# Design review of a nanobody against an Ichthyocystis rhodanese-like domain

## The starting design and its site

The starting design was a nanobody (VHH) modelled against the rhodanese-like domain of a putative sulphurtransferase from Ichthyocystis. Every verdict on binding came from a computed assessment of a modelled structure, with neither one measured.

Target sequence: MKQLLPRQLKNWLDDPNVEKPILIDIRSAEEFELCSIPNSISVPDDSIYDFYHSLDPYLPMVVVCHGFDRSVSVALFLERKGFLNVSVLIGGIDAWAMRVDQTMPRYK

Starting nanobody: QVQLQESGGGLVQPGGSLRLSCAASGDVSSIRLMGWYRQSPGKQRELVATISRGGNTYHVYSVKGRFTISRENAKNAWYLQMNSLKPEDTGVYYCHAYLRGGRHSWGQGTQVTVSS

Predicted structure:
């Protein structure tokens, strides 16, 4: 999988010349309610292990967690299922709030 | 731009059935994922089911075996067949499209009420 810094993801989302990734947020529903990257799809907890069936494996996607470790495990799972364009966000939504959108609330 | 129009909501007794319909118009070729969400009173909108352009589906655990999402390619439409309805299924149901370019399109919502 590709590992993206928050600024790299921001640049991708802002580039009008490339297909934007589908943003899959795997945090709990409660965490998603607190904050989220605009236009992300909430797929909380273990739901991703069933939800992925509804996705086209050629679509570019970014897996977002609070930090990093669980997003890597999910990305490896998706790659094993034949997903070709899986990325993870380094430092998760916490790093996104720090580096890209300082108006976003941060939590532990 | 994609416009979505729901229909098919209503009042039904527990154990009953409803079929929701969503019709899409506008730039329908931009649709990447189709779905249904619902919002119960006092709660956030939650995902119920999705279907890909290729026909692959997902249903949230609480509706598996009772609800079925489907699509009709020629009509740019998708449906939610809701069987064995329970009071906890009560809420406003929204059709949803995830579009090329990372945007979401939403219908206006249709009320589903399950009450004796």
């Amino acid at each position: 999988m590709k590992q993206l810094l928050p600024r790299q993801l921001k640049n991708w989302l802002d580039d009008p010349n490339v297909e934007k990734p589908i943003l899959i947020d795997i945090r709990s529903a409660e965490e998603f309610e607190l904050c989220s990257i605009p236009n992300s799809i909430s797929v909380p907890d273990d739901s991703i292990y069933d939800f992925y069936h509804s996705l086209d494996p050629y679509l570019p996607m970014v897996v977002v967690c609070h930090g990093f470790d669980r997003s890597v495990s999910v990305a490896l799972f998706l790659e094993r299922k034949g997903f070709l364009n899986v990325s993870v966000l380094i430092g998760g939504i916490d790093a996104w709030a720090m580096r890209v959108d300082q108006t976003m609330p941060r939590y532990k | 731009q994609v416009q979505l129009q729901e229909s098919g909501g209503g009042l039904v007794q527990p154990g009953g059935s409803l079929r929701l319909s969503c019709a899409a118009s506008g730039d329908v070729s931009s649709i990447r994922l189709m779905g249904w969400y619902r919002q119960s009173p006092g709660k956030q909108r939650e995902l119920v089911a999705t279907i890909s352009r290729g026909g692959n589906t997902y249903h949230v655990y609480s509706v598996k075996g009772r609800f079925t999402i489907s699509r009709e390619n020629a009509k740019n439409a998708w449906y939610l067949q809701m069987n064995s309805l329970k009071p906890e299924d009560t809420g406003v149901y929204y059709c949803h499209a995830y579009l090329r370019g990372g945007r979401h399109s939403w219908g206006q919502g249709t009320q589903v009420t399950v009450s004796s």

Numbering runs sequentially along each chain, without an antibody scheme.

The nanobody's CDR2 lay against a target helix, with Tyr58 resting on Asp50 and Phe51, Ser52 against Ser54, and Thr50 touching Phe51 and hydrogen bonding to Ser54. From the framework, Leu47 also met Phe51, Lys64 formed a salt bridge with Asp50, and Gln44 reached the target's Glu33.

In CDR1, Leu33 leaned on the target's Ser54, while Arg32 paired with its Glu19 and touched its Leu59. In CDR3, Tyr98 engaged the target's Pro21 and Ile22, and His104 its Asn39 and Ile41. Each mutant was built on and compared with the reference, the best design up to that point.

## Tyr58 on the helix and Arg32 beside Glu19

The first mutation, Y58N, replaced the CDR2 tyrosine that rested on the target's Asp50 and Phe51. The mutant ranked far worse than the starting design. It could not be placed on the target with confidence, probably because a short amide cannot cover Phe51 as an aromatic ring does.

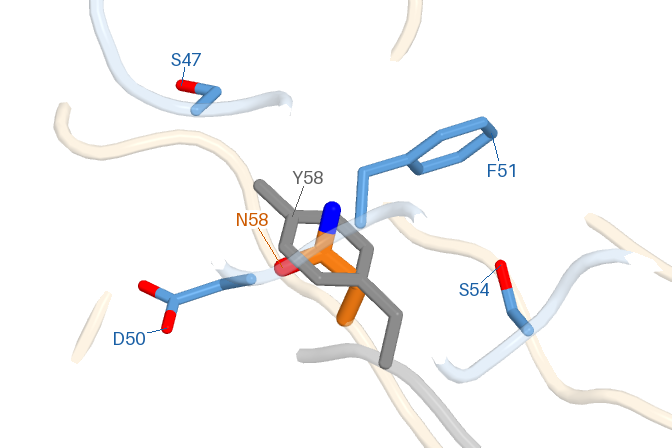
Y58N beside target residues Ser47, Asp50, Phe51 and Ser54, with the old side chain gray, the new one orange and the target's residues blue. In every panel, a dashed line is a polar contact in that particular model; the text follows the consensus of the predictions, so the two can differ.

N56K and Y58S changed the same tyrosine along with the binder's Asn56, which only grazed the target's His53 and Ser54. Predicted affinity was much lower. No reliable binding geometry emerged. Loss of the ring could have been enough, though the lysine's effect could not be separated from it.

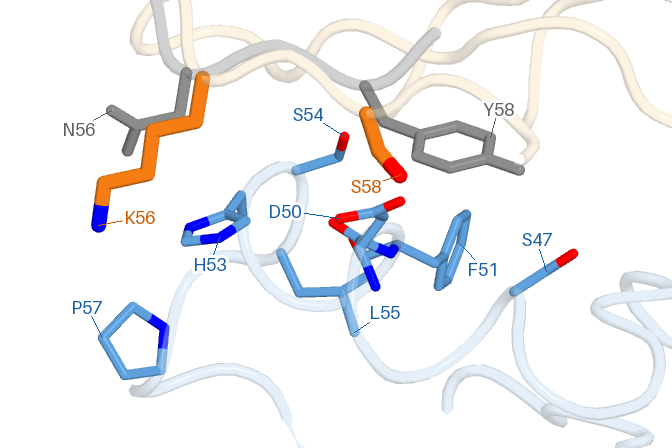
Y58S and N56K near target residues Asp50, Phe51, His53 and Ser54.

R32N and Y58L together replaced the arginine paired with the target's Glu19 and the ring over its Phe51. The pair was predicted to be very harmful. The complex was too uncertain to yield contacts, and the missing charge, the missing ring or both may have been responsible.

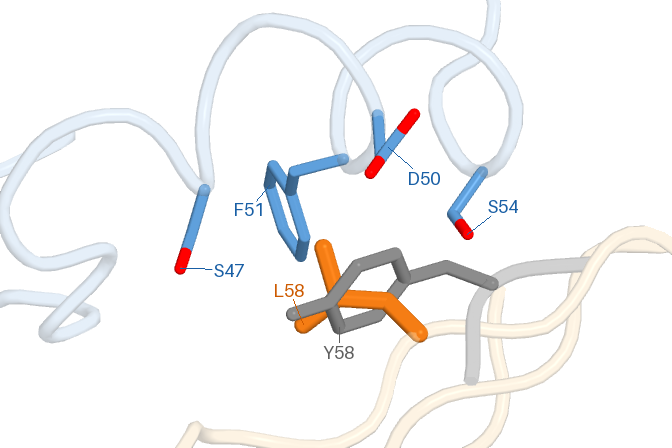
Y58L with target residues Ser47, Asp50, Phe51 and Ser54.

R32F changed only the CDR1 arginine, which had bridged to the target's Glu19 and lain against Leu59. This mutant ranked far below the reference and had no dependable placement. Phenylalanine might suit a leucine neighbour but cannot pair with a carboxylate, which suggested that the salt bridge mattered.

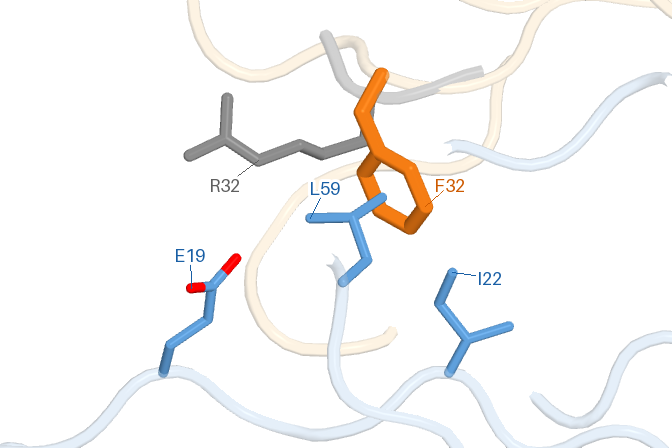
R32F among target residues Glu19, Ile22 and Leu59.

Y58T put a small, branched side chain where the tyrosine met the target's Asp50 and Phe51. Predicted affinity fell sharply, and the nanobody's position was left uncertain. Together with Y58N, this implied that the helix needed the broad surface of the ring, for which a hydroxyl on a short side chain was no substitute.

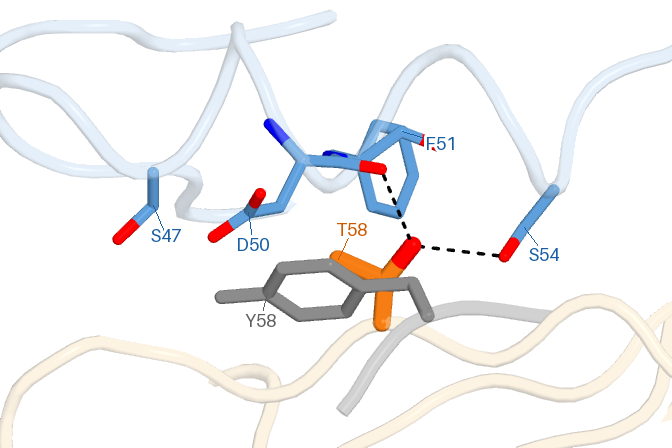
Y58T facing target residues Ser47, Asp50, Phe51 and Ser54.

Y58L was next combined with H104Q, at the CDR3 histidine that hydrogen bonded to the backbone of the target's Asn39 and touched Asn39 and Ile41. The combination ranked far worse, with no trustworthy model of the complex. Every mutant lacking Tyr58 had fared similarly, so this said little about glutamine at position 104.

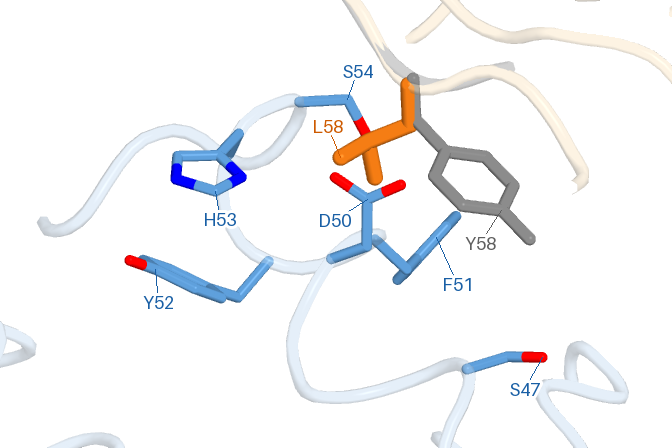
Y58L laid onto the earlier design's pose, near target residues Asp50, Phe51 and Ser54.

## CDR3 at Ile22 and CDR2 at the end of the helix

Y98F removed the hydroxyl from the CDR3 tyrosine that lay on the target's Ile22 and hydrogen bonded to the backbone of Pro21 and Ile22. The mutant ranked better and became the reference. Phe98 lost those bonds but sat against both residues. Elsewhere, the binder's Leu33 gained contact with the target's Leu55, and its Arg100 met Glu19 and formed a backbone-to-backbone hydrogen bond with Lys20. A nonpolar ring may have suited this patch and let the loop settle differently.

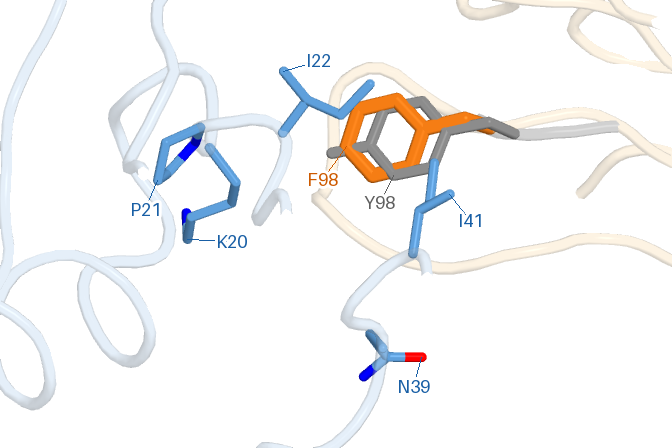
Y98F with target residues Lys20, Pro21, Ile22, Asn39 and Ile41.

S52V altered a CDR2 serine that now only brushed the target's Ser54 and Asp56. It was predicted to be strongly harmful. Val52 pressed against Ser54, and the binder gained a salt bridge from Arg32 to Asp56 and hydrogen bonds from Gln44 to Glu33. However, the Leu33 and Arg100 contacts that had arrived with Y98F disappeared. The extra bulk probably shifted the nanobody, at a cost the new polar contacts did not repay.

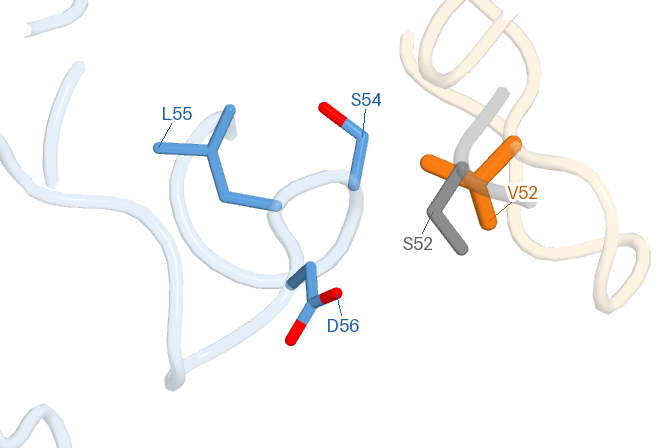
S52V next to target residues Ser54, Leu55 and Asp56.

R53S shortened the neighbouring CDR2 arginine, which had made only glancing contact with the target's Asp56. Predicted affinity was higher, and the mutation was carried forward with Y98F. Ser53 hydrogen bonded to Asp56, and the binder's Arg32 added close contact with Glu19. Although arginine looks like the natural partner for an aspartate, a short hydroxyl apparently fitted the available distance better.

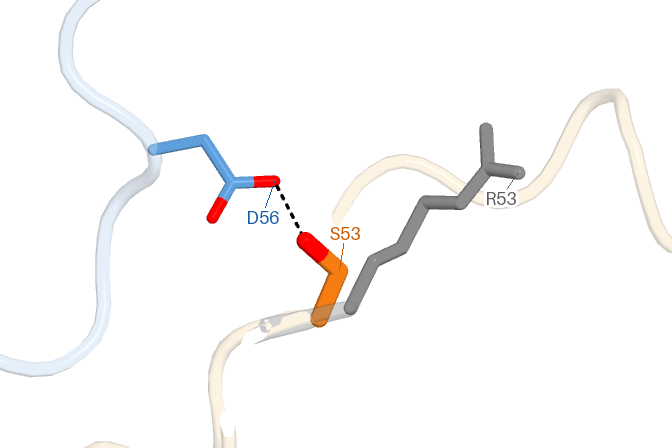
R53S beside target residue Asp56.

G102E introduced an acidic side chain at a CDR3 glycine that skimmed the target's Lys20 and Asn39. The mutant ranked far worse, and its binding geometry could not be resolved with confidence. The loop may have needed glycine's flexibility or lack of bulk, whatever attraction the nearby lysine offered.

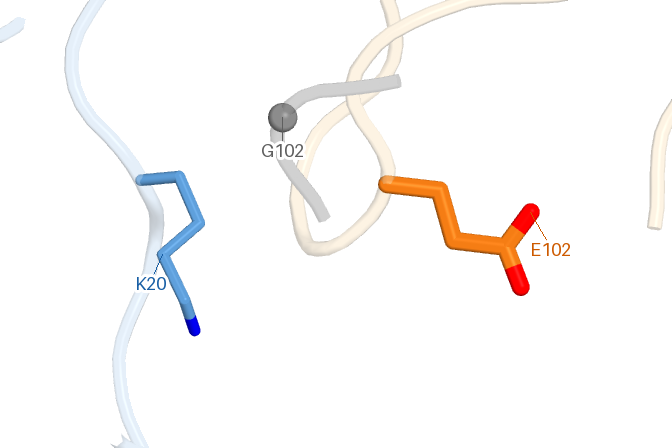
G102E laid onto the earlier design's pose, near target residue Lys20.

S52D placed a carboxylate at the CDR2 serine, which in this reference sat against the target's Ser54. A much lower predicted affinity followed. Asp52 kept that contact, while the binder's Arg32 gained a salt bridge to Asp56 and its Gln44 a hydrogen bond to the Glu33 backbone. Close contacts were lost between Arg32 and Glu19, Leu33 and Leu55, and Thr50 and Phe51. Valine and aspartate thus caused similar rearrangements despite their different chemistry, pointing to size as the likely problem.

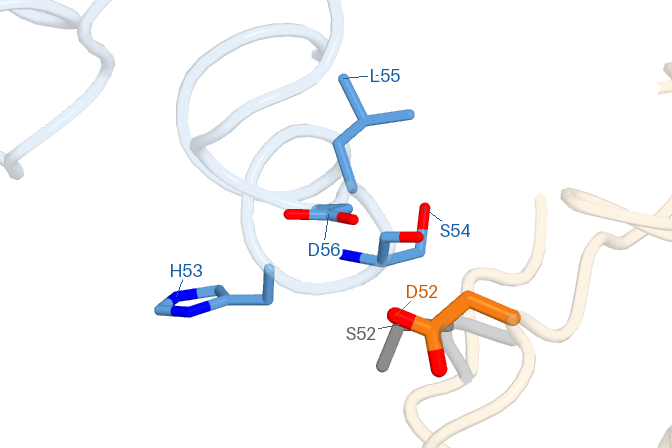
S52D with target residues His53, Ser54, Leu55 and Asp56.

F98I and G101S changed two CDR3 residues, the phenylalanine on the target's Pro21 and Ile22 and a glycine just reaching Lys20. Together they were predicted to be helpful, and both joined R53S in the reference. Ile98 lay against Ile22 and Ile41, while Ser101 remained at the fringe of Lys20. A branched aliphatic side chain plausibly fitted those two isoleucines well, but neither mutation was tried alone, so the gain belonged to the pair.

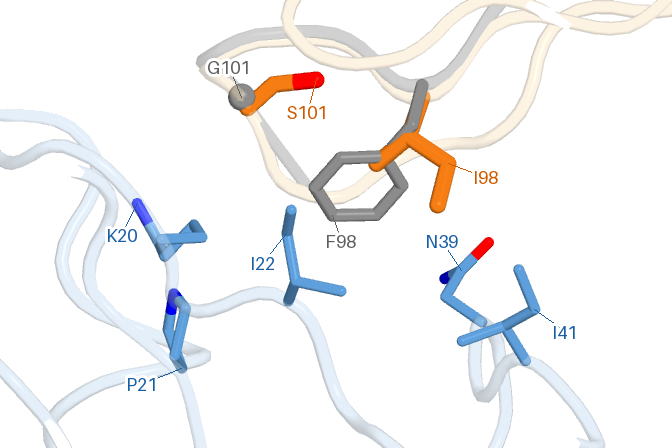
F98I and G101S near target residues Lys20, Pro21, Ile22 and Ile41.

## The Asn39 loop and the rim of CDR2

I51V and R103N altered two peripheral binder residues, in light contact with the target's Ser54 and Asn39 respectively. The pair was predicted to be harmless, ranking about level with the reference, and was not kept. Val51 remained marginal, and Asn103 formed a hydrogen bond to Asn39. Such a bond at the rim may do little more than replace one to water.

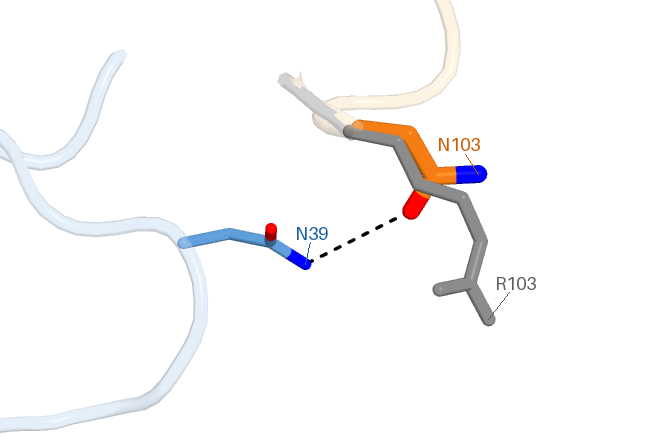
R103N beside target residue Asn39.

N56W and I98M replaced the asparagine that grazed the target's His53 and Ser54 and the isoleucine lying on Ile22 and Ile41. Predicted affinity dropped steeply, and no convincing complex was obtained. Tryptophan may have crowded the helix, or flexible methionine may have fitted the nonpolar patch poorly, but the two effects could not be told apart.

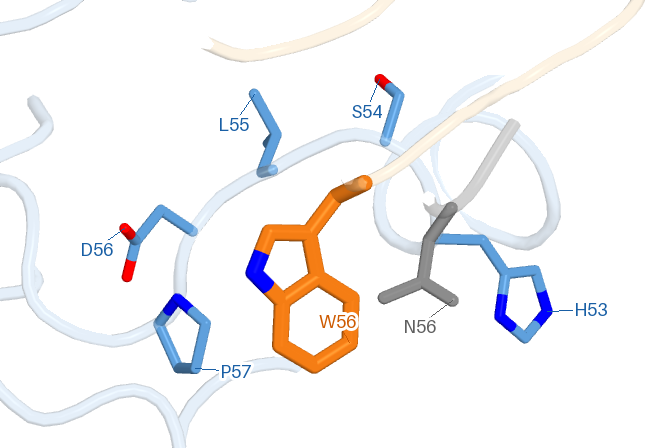
N56W along target residues His53, Ser54, Leu55, Asp56 and Pro57.

R103P changed only the CDR3 arginine at the edge of the target's Asn39. It ranked far worse than the reference. Pro103 still brushed Asn39, and the only loss was the close contact of the binder's Arg32 with Glu19. The contacts hardly explained so large a drop, though proline may have constrained the loop's backbone unfavorably.

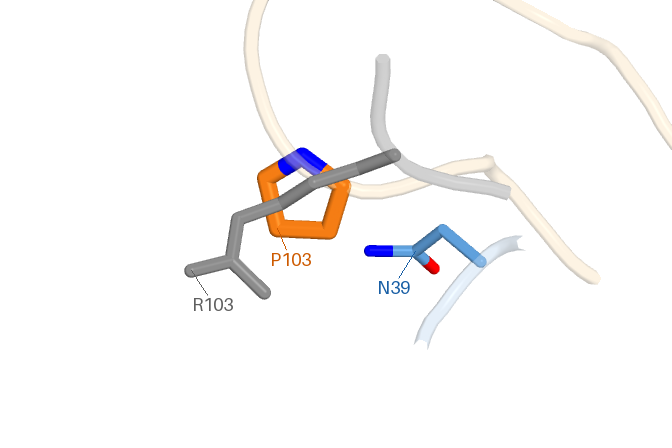
R103P next to target residue Asn39.

H104L replaced the CDR3 histidine that lay against the target's Asn39 and hydrogen bonded to its backbone. The mutant ranked worse and was not carried forward. Leu104 touched Asn39 and Ile41 and bonded to Asn39 through its own backbone. The added nonpolar contact seemingly did not make up for the bond from the histidine side chain.

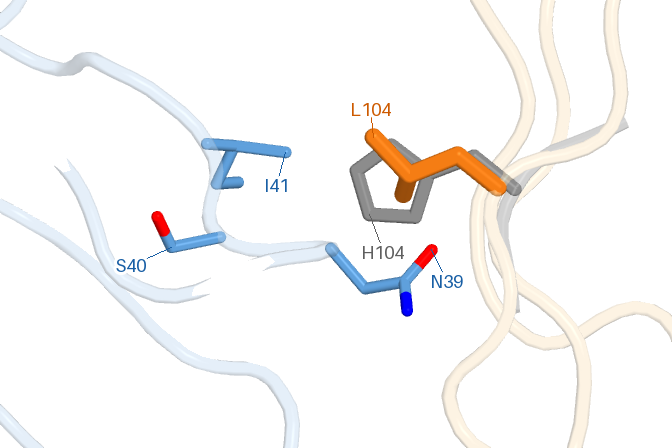
H104L with target residues Asn39, Ser40 and Ile41.

## The whole interface

The best design was the reference established by F98I and G101S. It differed from the start by R53S, Y98I and G101S, ranked far better, and had a confidently predicted interface.

Final nanobody: QVQLQESGGGLVQPGGSLRLSCAASGDVSSIRLMGWYRQSPGKQRELVATISSGGNTYHVYSVKGRFTISRENAKNAWYLQMNSLKPEDTGVYYCHAILRSGRHSWGQGTQVTVSS

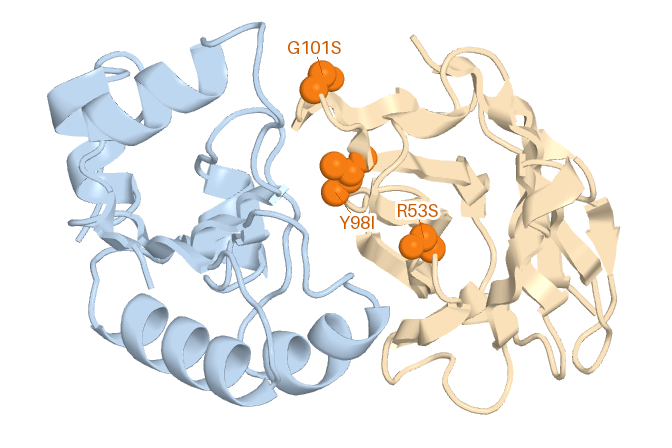
The final complex, with the target pale blue, the binder pale orange and the side chains that differ from the start as orange spheres.

## What the target wanted from a binder

On the target's helix, the predictions favored the binder's aromatic Tyr58 over Asp50 and Phe51. Leu47, Thr50 and Lys64 supported that patch, though they were never varied. Toward the end of the helix, small polar side chains were preferred, with Ser52 against the target's Ser54 and Ser53 bonded to its Asp56.

Across the rest of the site, the predictions favored a positive Arg32 opposite the target's Glu19 and a nonpolar residue at binder position 98 against Ile22, best of all isoleucine accompanied by Ser101. They also preferred His104, whose side chain could bond to the backbone of the target's Asn39. The improved designs held Leu33 against the target's Leu55 and Arg100 along its Glu19 and Lys20.

The predictions argued against losing the ring at binder position 58 or the charge at 32, enlarging Ser52, and placing glutamate at 102 or proline at 103. N56W and I98M were disfavored as a pair. Added hydrogen bonds and salt bridges did not reliably raise predicted affinity, particularly when existing packing was lost along the way.